User: The target is a helix-turn-helix conjugative transposon-like domain-containing protein from Clostridium: MLKSAKQELQRVVELAKKGDEKAKENIMLRFKPFVKLYVQAVSPVTRHENDLIKVGMLAVLNAIQSYDINKNNFVEYVEGLIKNSFKHAMEK

The starting design is a 90-residue minibinder: SLEELLERFKREVERRKEELLQEAKEDPELTPEKAMERFKEFFKKLRKRFDREAAKVPGASKEERERAGQRLDKFVIEQAQDLMRRLDSL

A model of the two together, with the target as the first chain:
């Protein structure tokens, strides 16, 4: 039995930081529906939906590498990076 | 009114979120990824229905309808964030 979902997520993130591809896929699959939902909400008429999804998923990958377990909750950290990446992408 | 419509739809979103949380507690096969995917599909259908009903609101301009949709979208994002965080706590 897992002691907490937070501890398990942190373990998976650490594996992903070390290059474990299954851990990366696990994290990406967990956040992909949220990224898609965010794209739909911020740009409901954009013709570049797939490009924005790609931007959001790259933000997830960046979060894995830059996440500091001592400073942030991972979910909140990823959400912030996703939001910021879309802000920059939509400024064009 | 458009505001009354928006508040009704916000309540639907909250109810669906709580339903998915309860289902995830009861069904180990309903993973956080699957629950979030169901929420995303719910939002897709809900947003189309909101647009249809908003178009019927007397006196509401196109710009007012668009702003209300944006407010609904923002609320759904907030609920999706809460859902995702709470699914991780199960």
């Amino acid at each position: 039995m897992l002691k907490s979902a937070k501890q398990e997520l942190q373990r998976v993130v650490e594996l992903a930081k070390k290059g474990d591809e299954k851990a990366k896929e696990n994290i990406m699959l967990r956040f992909k529906p949220f990224v898609k939902l965010y794209v739909q909400a911020v740009s409901p008429v954009t013709r570049h939906e797939n490009d924005l999804i790609k931007v959001g998923m790259l933000a997830v990958l960046n979060a894995i590498q830059s996440y500091d377990i001592n400073k942030n909750n991972f979910v909140e950290y990823v959400e912030g990076l996703i939001k910021n990446s879309f802000k920059h992408a939509m400024e064009k | 009114s458009l505001e009354e419509l928006l508040e009704r739809f916000k309540r639907e979103v909250e109810r669906r979120k709580e339903e998915l949380l309860q289902e995830a507690k009861e069904d180990p096969e309903l993973t956080p990824e699957k629950a979030m995917e169901r929420f995303k599909e719910f939002f897709k259908k809900l947003r189309k229905r909101f647009d249809r009903e908003a178009a019927k609101v007397p006196g509401a301009s196109k710009e007012e309808r668009e702003r209300a949709g944006q407010r609904l979208d923002k609320f759904v994002i907030e609920q999706a964030q809460d859902l995702m965080r709470r699914l991780d706590s199960l």

Where do they meet?

Expert: The binder's second and third helices lie across a mostly helical patch of the target, with Phe34, Leu37 and Ala41 along a hydrophobic stretch and charged Arg30 and Glu79 nearby. All structures and outcomes here are computed, and no binder has been made or tested.

User: The first mutant changes binder Glu33 to Arg and Phe43 to Met in helix 2. Glu33 grazes target Leu29 and Pro33, while Phe43 rests against Leu37, Gln40 and Ala41. Claim: it is predicted to bind better than the starting design, our parent sequence. Agree or disagree?

Expert: Disagree; predicted binding is far worse, with no reliable pose. Flexible methionine may replace the flat ring poorly, but the charge reversal could also be responsible.

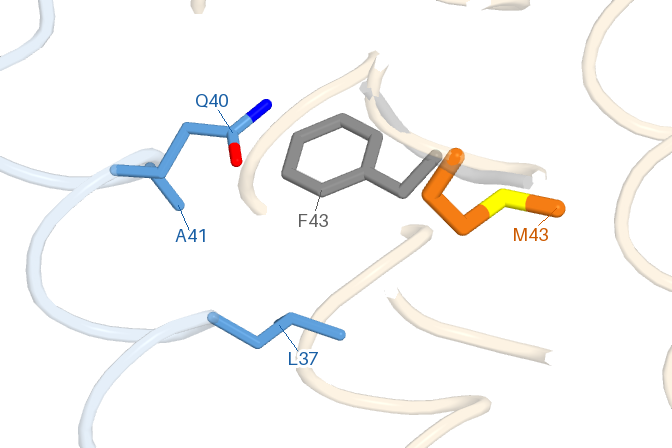
Binder Phe43 to Met beside target Leu37, Gln40 and Ala41, with the old side chain gray, the new one orange and target residues blue. The close-ups each come from a single predicted structure, whose polar contacts are dashed; the discussion ignores those that don't recur across predictions.

User: Take binder Arg47 to Tyr and Gln81 to Phe. Arg47 has no steady target contact; Gln81, in helix 3, meets target Phe34 and Glu79. Relative to the parent sequence, is this modelled as tighter or looser?

Expert: Far looser, and its placement is uncertain. A rigid ring may fit badly at 81, though the two edits cannot be separated.

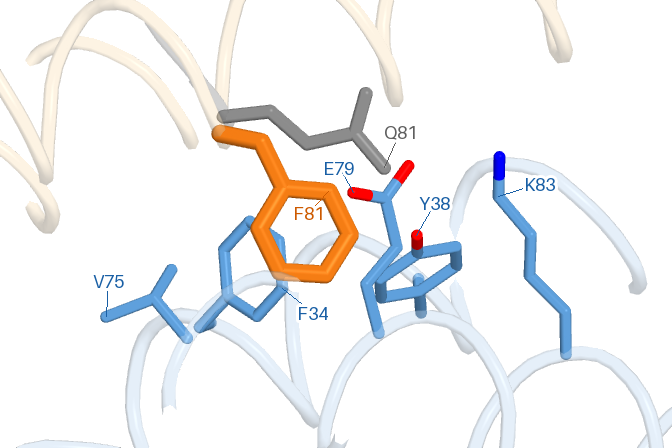
Binder Gln81 to Phe with target Phe34, Tyr38, Val75, Glu79 and Lys83.

User: In helix 3, binder Met84 nestles against target Phe31, Phe34, Val75 and Glu79, and Asp88 forms a salt bridge with Arg30. Does Met84 to Tyr with Asp88 to Glu reduce predicted affinity?

Expert: Yes, greatly, and no convincing complex emerges. Glutamate keeps the charge, so I suspect tyrosine crowds the space methionine fills, but neither edit appears alone.

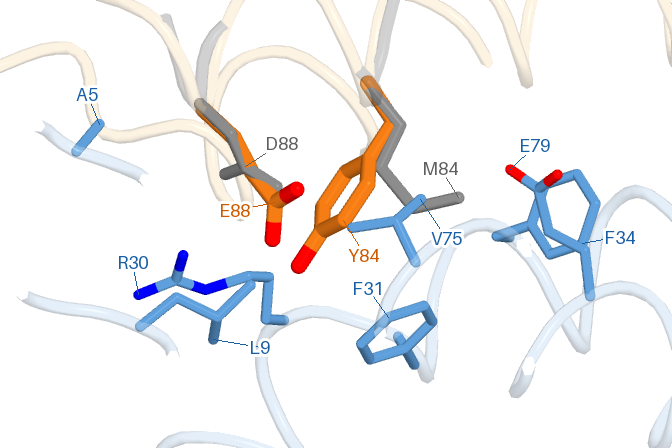
Binder Met84 to Tyr and Asp88 to Glu near target Arg30, Phe31, Phe34 and Val75.

User: The binder's terminal Leu90 just brushes target Ala5. With Leu90 to Phe, would it be expected to lose grip?

Expert: No, its predicted grip stays about the same. The ring reaches target Leu9 and Arg30, but contacts from a mobile chain end may be worth little.

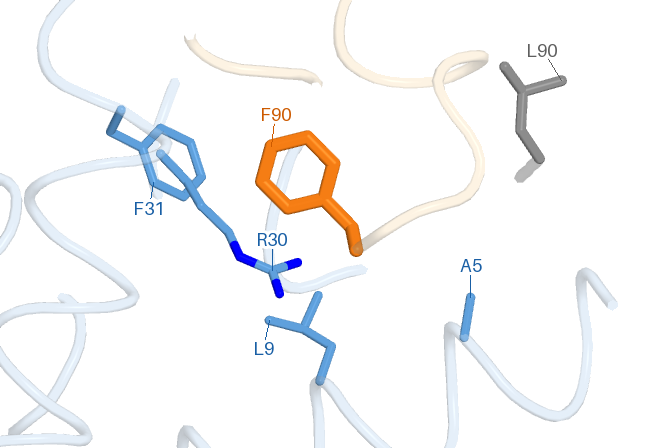
Binder Leu90 to Phe near target Ala5, Leu9, Arg30 and Phe31.

User: Now binder Glu37 to Ala, Phe43 to Leu and Arg47 to Lys, all in helix 2. Glu37 skims target Pro33, Phe43 covers Leu37, Gln40 and Ala41, and Arg47 holds no contact. Tighter or looser in the prediction?

Expert: Much looser, without a dependable pose. Phe43 has the most contact to lose, so smaller leucine is a plausible cause, though not an isolated one.

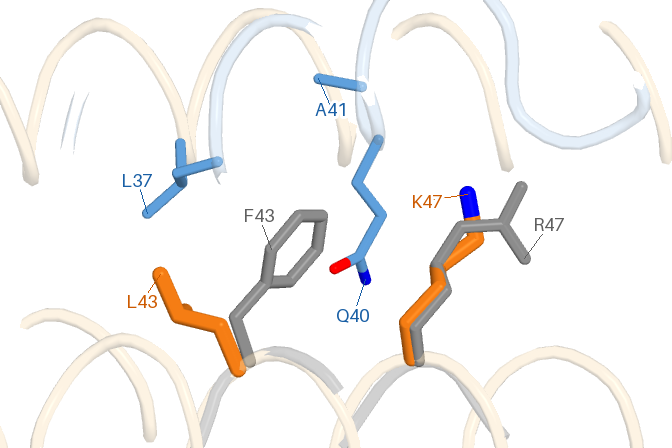
Binder Phe43 to Leu and Arg47 to Lys, with target Leu37, Gln40 and Ala41.

User: What would you expect from binder Glu33 to Thr, Phe43 to Asp and Ala80 to Tyr? The first two have their original contacts, and Ala80, in helix 3, sits against target Phe34 and Leu37.

Expert: Expect far weaker binding; the model cannot place it reliably. Aspartate brings charge to a greasy surface, and tyrosine needs much more room than alanine. Either could disrupt packing.

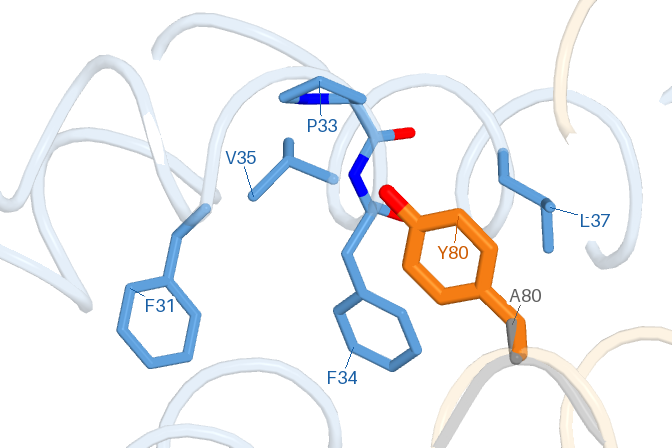
Binder Ala80 to Tyr with target Phe31, Pro33, Phe34, Val35 and Leu37.

User: Consider binder Glu37 to Ser, Phe43 to Tyr and Gln79 to Lys. Glu37 grazes target Pro33, Phe43 lies on Leu37, Gln40 and Ala41, and Gln79, in helix 3, has no lasting contact. Claim: predicted binding beats the parent sequence. Agree?

Expert: Disagree; it is predicted to bind worse, with an uncertain pose. Tyrosine keeps the ring, but its hydroxyl may be awkward to bury. The other edits could contribute too.

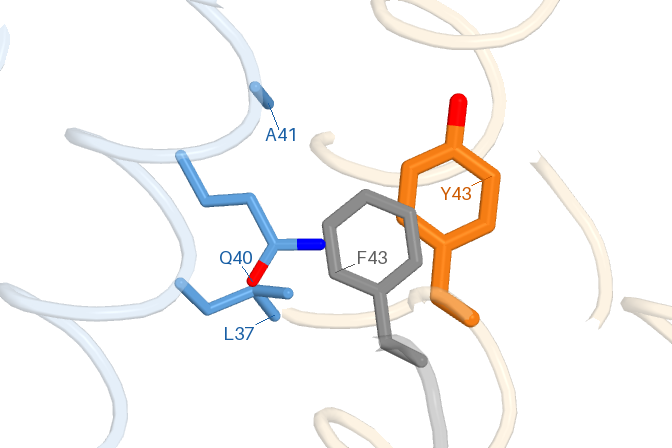
Binder Phe43 to Tyr beside target Leu37, Gln40 and Ala41.

User: Binder Phe39, in helix 2, leans on target Leu37, and Gln81 on Phe34 and Glu79. Is Phe39 to Arg with Gln81 to Ala computed to be tighter or looser?

Expert: Looser by a wide margin, with no trustworthy pose. Arginine puts charge beside a leucine and alanine gives up reach, so both could weaken the packing.

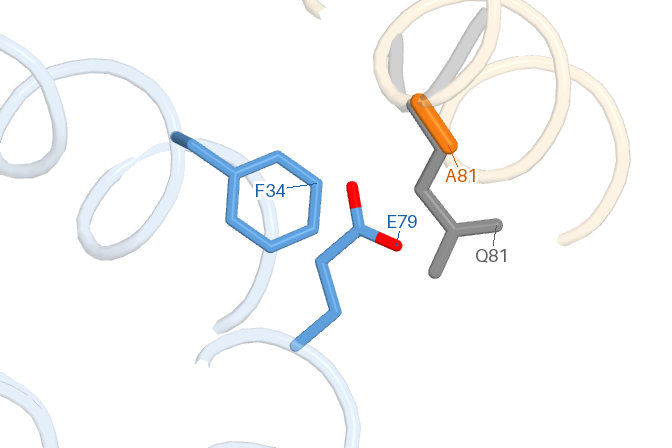
Binder Gln81 to Ala with target Phe34 and Glu79.

User: Does combining binder Phe43 to Tyr, Val76 to Asn and Arg85 to Lys reduce predicted affinity? Phe43 and Val76 both touch target Leu37. Arg85, in helix 3 like Val76, lies against Val75 and Glu76 and pairs with Glu79.

Expert: Yes, sharply, and the pose is unresolved. Added polarity around target Leu37 may be costly, and lysine may not reproduce arginine's contacts. Their shares are unknown.

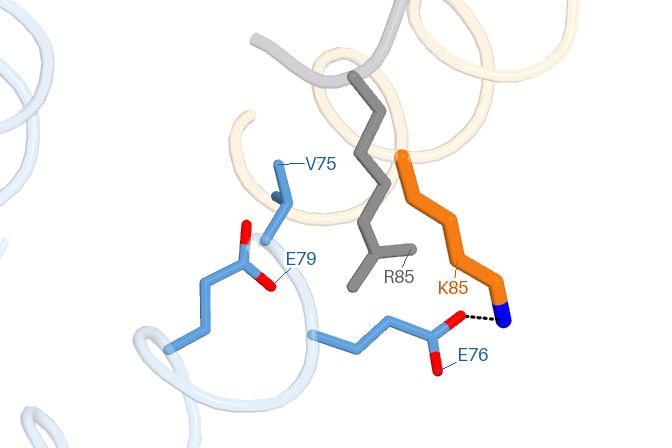
Binder Arg85 to Lys near target Val75, Glu76 and Glu79.

User: With Arg85 to Tyr alone, replacing that partner of target Val75, Glu76 and Glu79, would the binder's modelled grip loosen?

Expert: Yes, it is predicted to loosen, and no firm pose is found. Tyrosine cannot make the salt bridge, and its stiff ring may suit this acidic edge poorly.

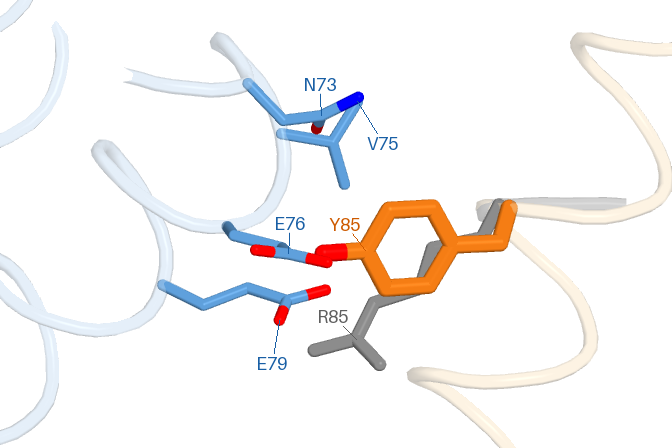
Binder Arg85 to Tyr with target Asn73, Val75, Glu76 and Glu79.

User: Tighter or looser predicted binding after binder Gln81 to Met and Arg85 to Gln? Gln81 touches target Phe34 and Glu79, and Arg85 bridges to Glu79.

Expert: Far tighter in the prediction, and this becomes the parent sequence. Met81 keeps the old contacts and adds target Val75 and Glu76. Gln85 loses the salt bridge but hydrogen-bonds to target Asn73 and still touches Val75. A flexible hydrophobic chain plausibly suits Phe34, although the gain belongs to the pair. The bridge is evidently dispensable here.

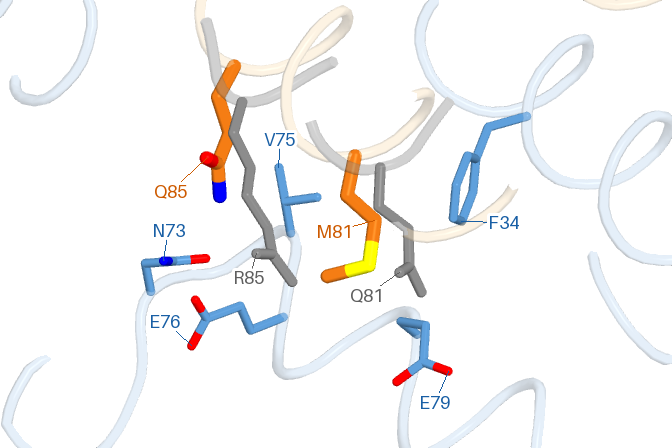
Binder Gln81 to Met and Arg85 to Gln with target Phe34, Asn73, Val75, Glu76 and Glu79.

User: Binder Asp88 pairs with target Arg30. What would you expect from Asp88 to Gly?

Expert: Expect roughly unchanged binding, so Asp88 stays. Glycine only grazes target Ala5 and Arg30, which suggests that this salt bridge contributes little.

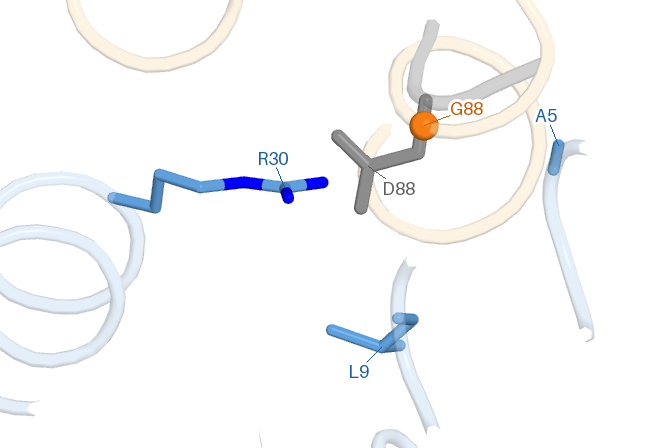
Binder Asp88 to Gly near target Ala5, Leu9 and Arg30.

User: Binder Asp73, in helix 3, rests on target Ala41. Claim: Asp73 to Asn is a better predicted binder than the parent sequence. Agree or disagree?

Expert: Agree, it is predicted to bind better, and the edit is kept. Binder Asn73 retains the packing and adds a hydrogen bond to the backbone of target Ala41. The likely reason is that its amide can donate to a carbonyl, which charged aspartate cannot.

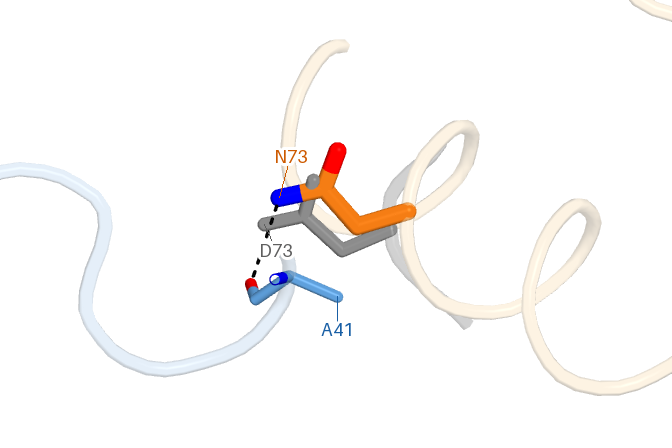
Binder Asp73 to Asn beside target Ala41.

User: Next come binder Glu7 to Arg, Gln85 to Arg and Asp88 to Tyr. Glu7, in helix 1, has no steady contact. Gln85 meets target Asn73 and Val75. Asp88 now touches Leu9, hydrogen-bonds to its backbone and pairs with Arg30. Is the modelled binding tighter or looser?

Expert: Tighter, so all three enter the parent sequence. Arg7 still makes no steady contact. Arg85 lies on target Val75 and Glu76 and restores the Glu79 bridge. Tyr88 covers Ala5, Leu9 and Val75 while hydrogen-bonding to Arg30.

Elsewhere, binder Glu37 gains target Pro33 and Ile77 gains Met90, while binder Glu33 leaves Leu29 and Met81 leaves Val75 and Glu76. The ring's hydrophobic coverage may help, but no single edit can take the credit.

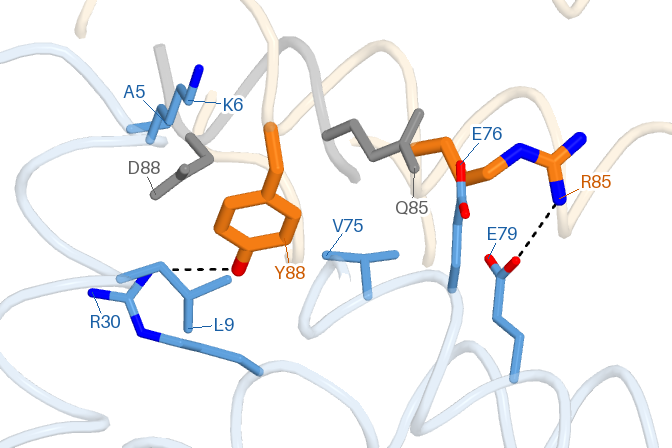
Binder Asp88 to Tyr and Gln85 to Arg with target Ala5, Leu9, Arg30, Val75 and Glu79.

User: Binder Phe39 sits against target Leu37. Does Phe39 to Trp reduce predicted affinity?

Expert: Yes, it reduces it, so Phe39 stays. Trp39 still touches target Leu37, binder Ile77 picks it up, and Tyr88 gains a backbone hydrogen bond with target Lys6. However, binder Val76 and Ala80 lose Leu37, and Ile77 loses Met90. The larger ring seems to disturb its neighbours' packing.

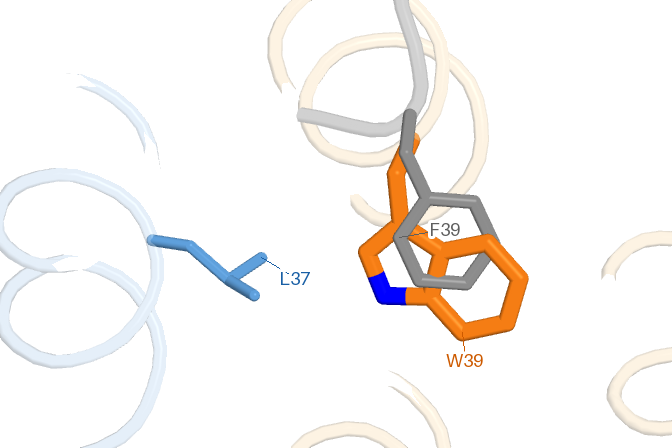
Binder Phe39 to Trp against target Leu37.

User: Binder Lys40, in helix 2, lies along target Lys36 and Leu37, while Leu90 brushes Ser4 and Ala5. With Lys40 to His and Leu90 to Ile, would predicted grip loosen?

Expert: No, it stays about level, and neither edit is kept. His40 preserves the packing and hydrogen-bonds to target Gln40, while Ile90 remains marginal. The contacts do not explain why the added bond brings no gain.

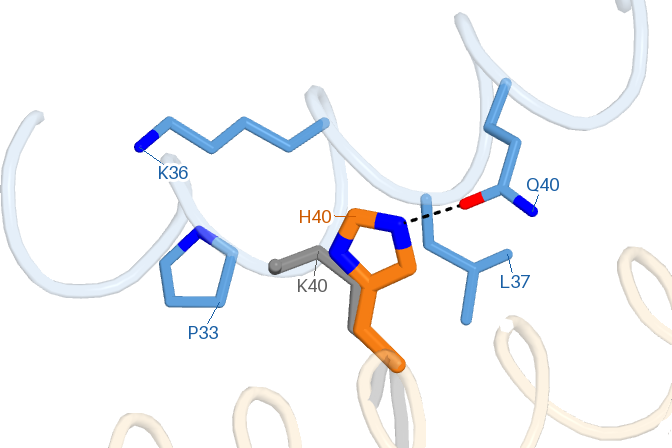
Binder Lys40 to His with target Pro33, Lys36, Leu37 and Gln40.

User: Which design is best overall?

Expert: The one carrying Glu7 to Arg, Asp73 to Asn, Gln81 to Met and Asp88 to Tyr, with Arg85 back as it began. It has a confidently modelled interface and is predicted to bind far better than the start: SLEELLRRFKREVERRKEELLQEAKEDPELTPEKAMERFKEFFKKLRKRFDREAAKVPGASKEERERAGQRLNKFVIEQAMDLMRRLYSL

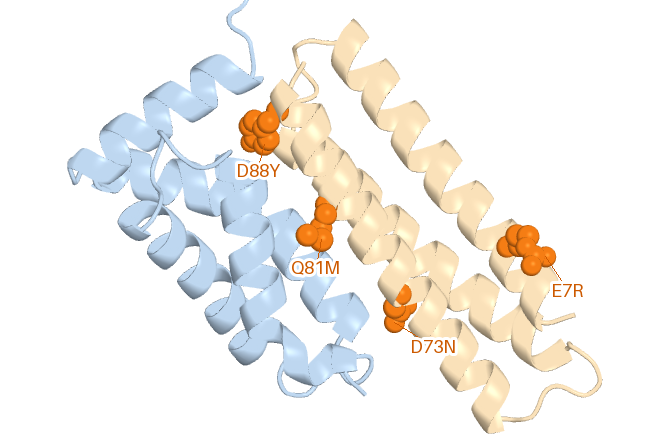
The final complex, target pale blue and binder pale orange, with side chains that differ from the start as orange spheres.

User: What does this target want from a binder?

Expert: The predictions favor close hydrophobic packing around target Phe34 and Leu37. In the binder, that means phenylalanines at 39 and 43, compact Val76 and Ala80, Ile77, and flexible methionines at 36, 81 and 84. Much of this rests on contacts and combined edits, so individual contributions remain uncertain.

Around that core, they favor a neutral hydrogen-bond donor at binder 73 for the backbone of target Ala41. Arginine at 85 and tyrosine at 88 appear together in the best design, facing target Glu79 and the Leu9 and Arg30 patch, though glutamine at 85 also works alongside Met81.

They argue against tryptophan at 39 and tyrosine at 85 and, less directly, against replacing Phe43, adding polarity near target Leu37, or putting rings at 80, 81 or 84. Extra contact at the binder's tail offers little predicted benefit.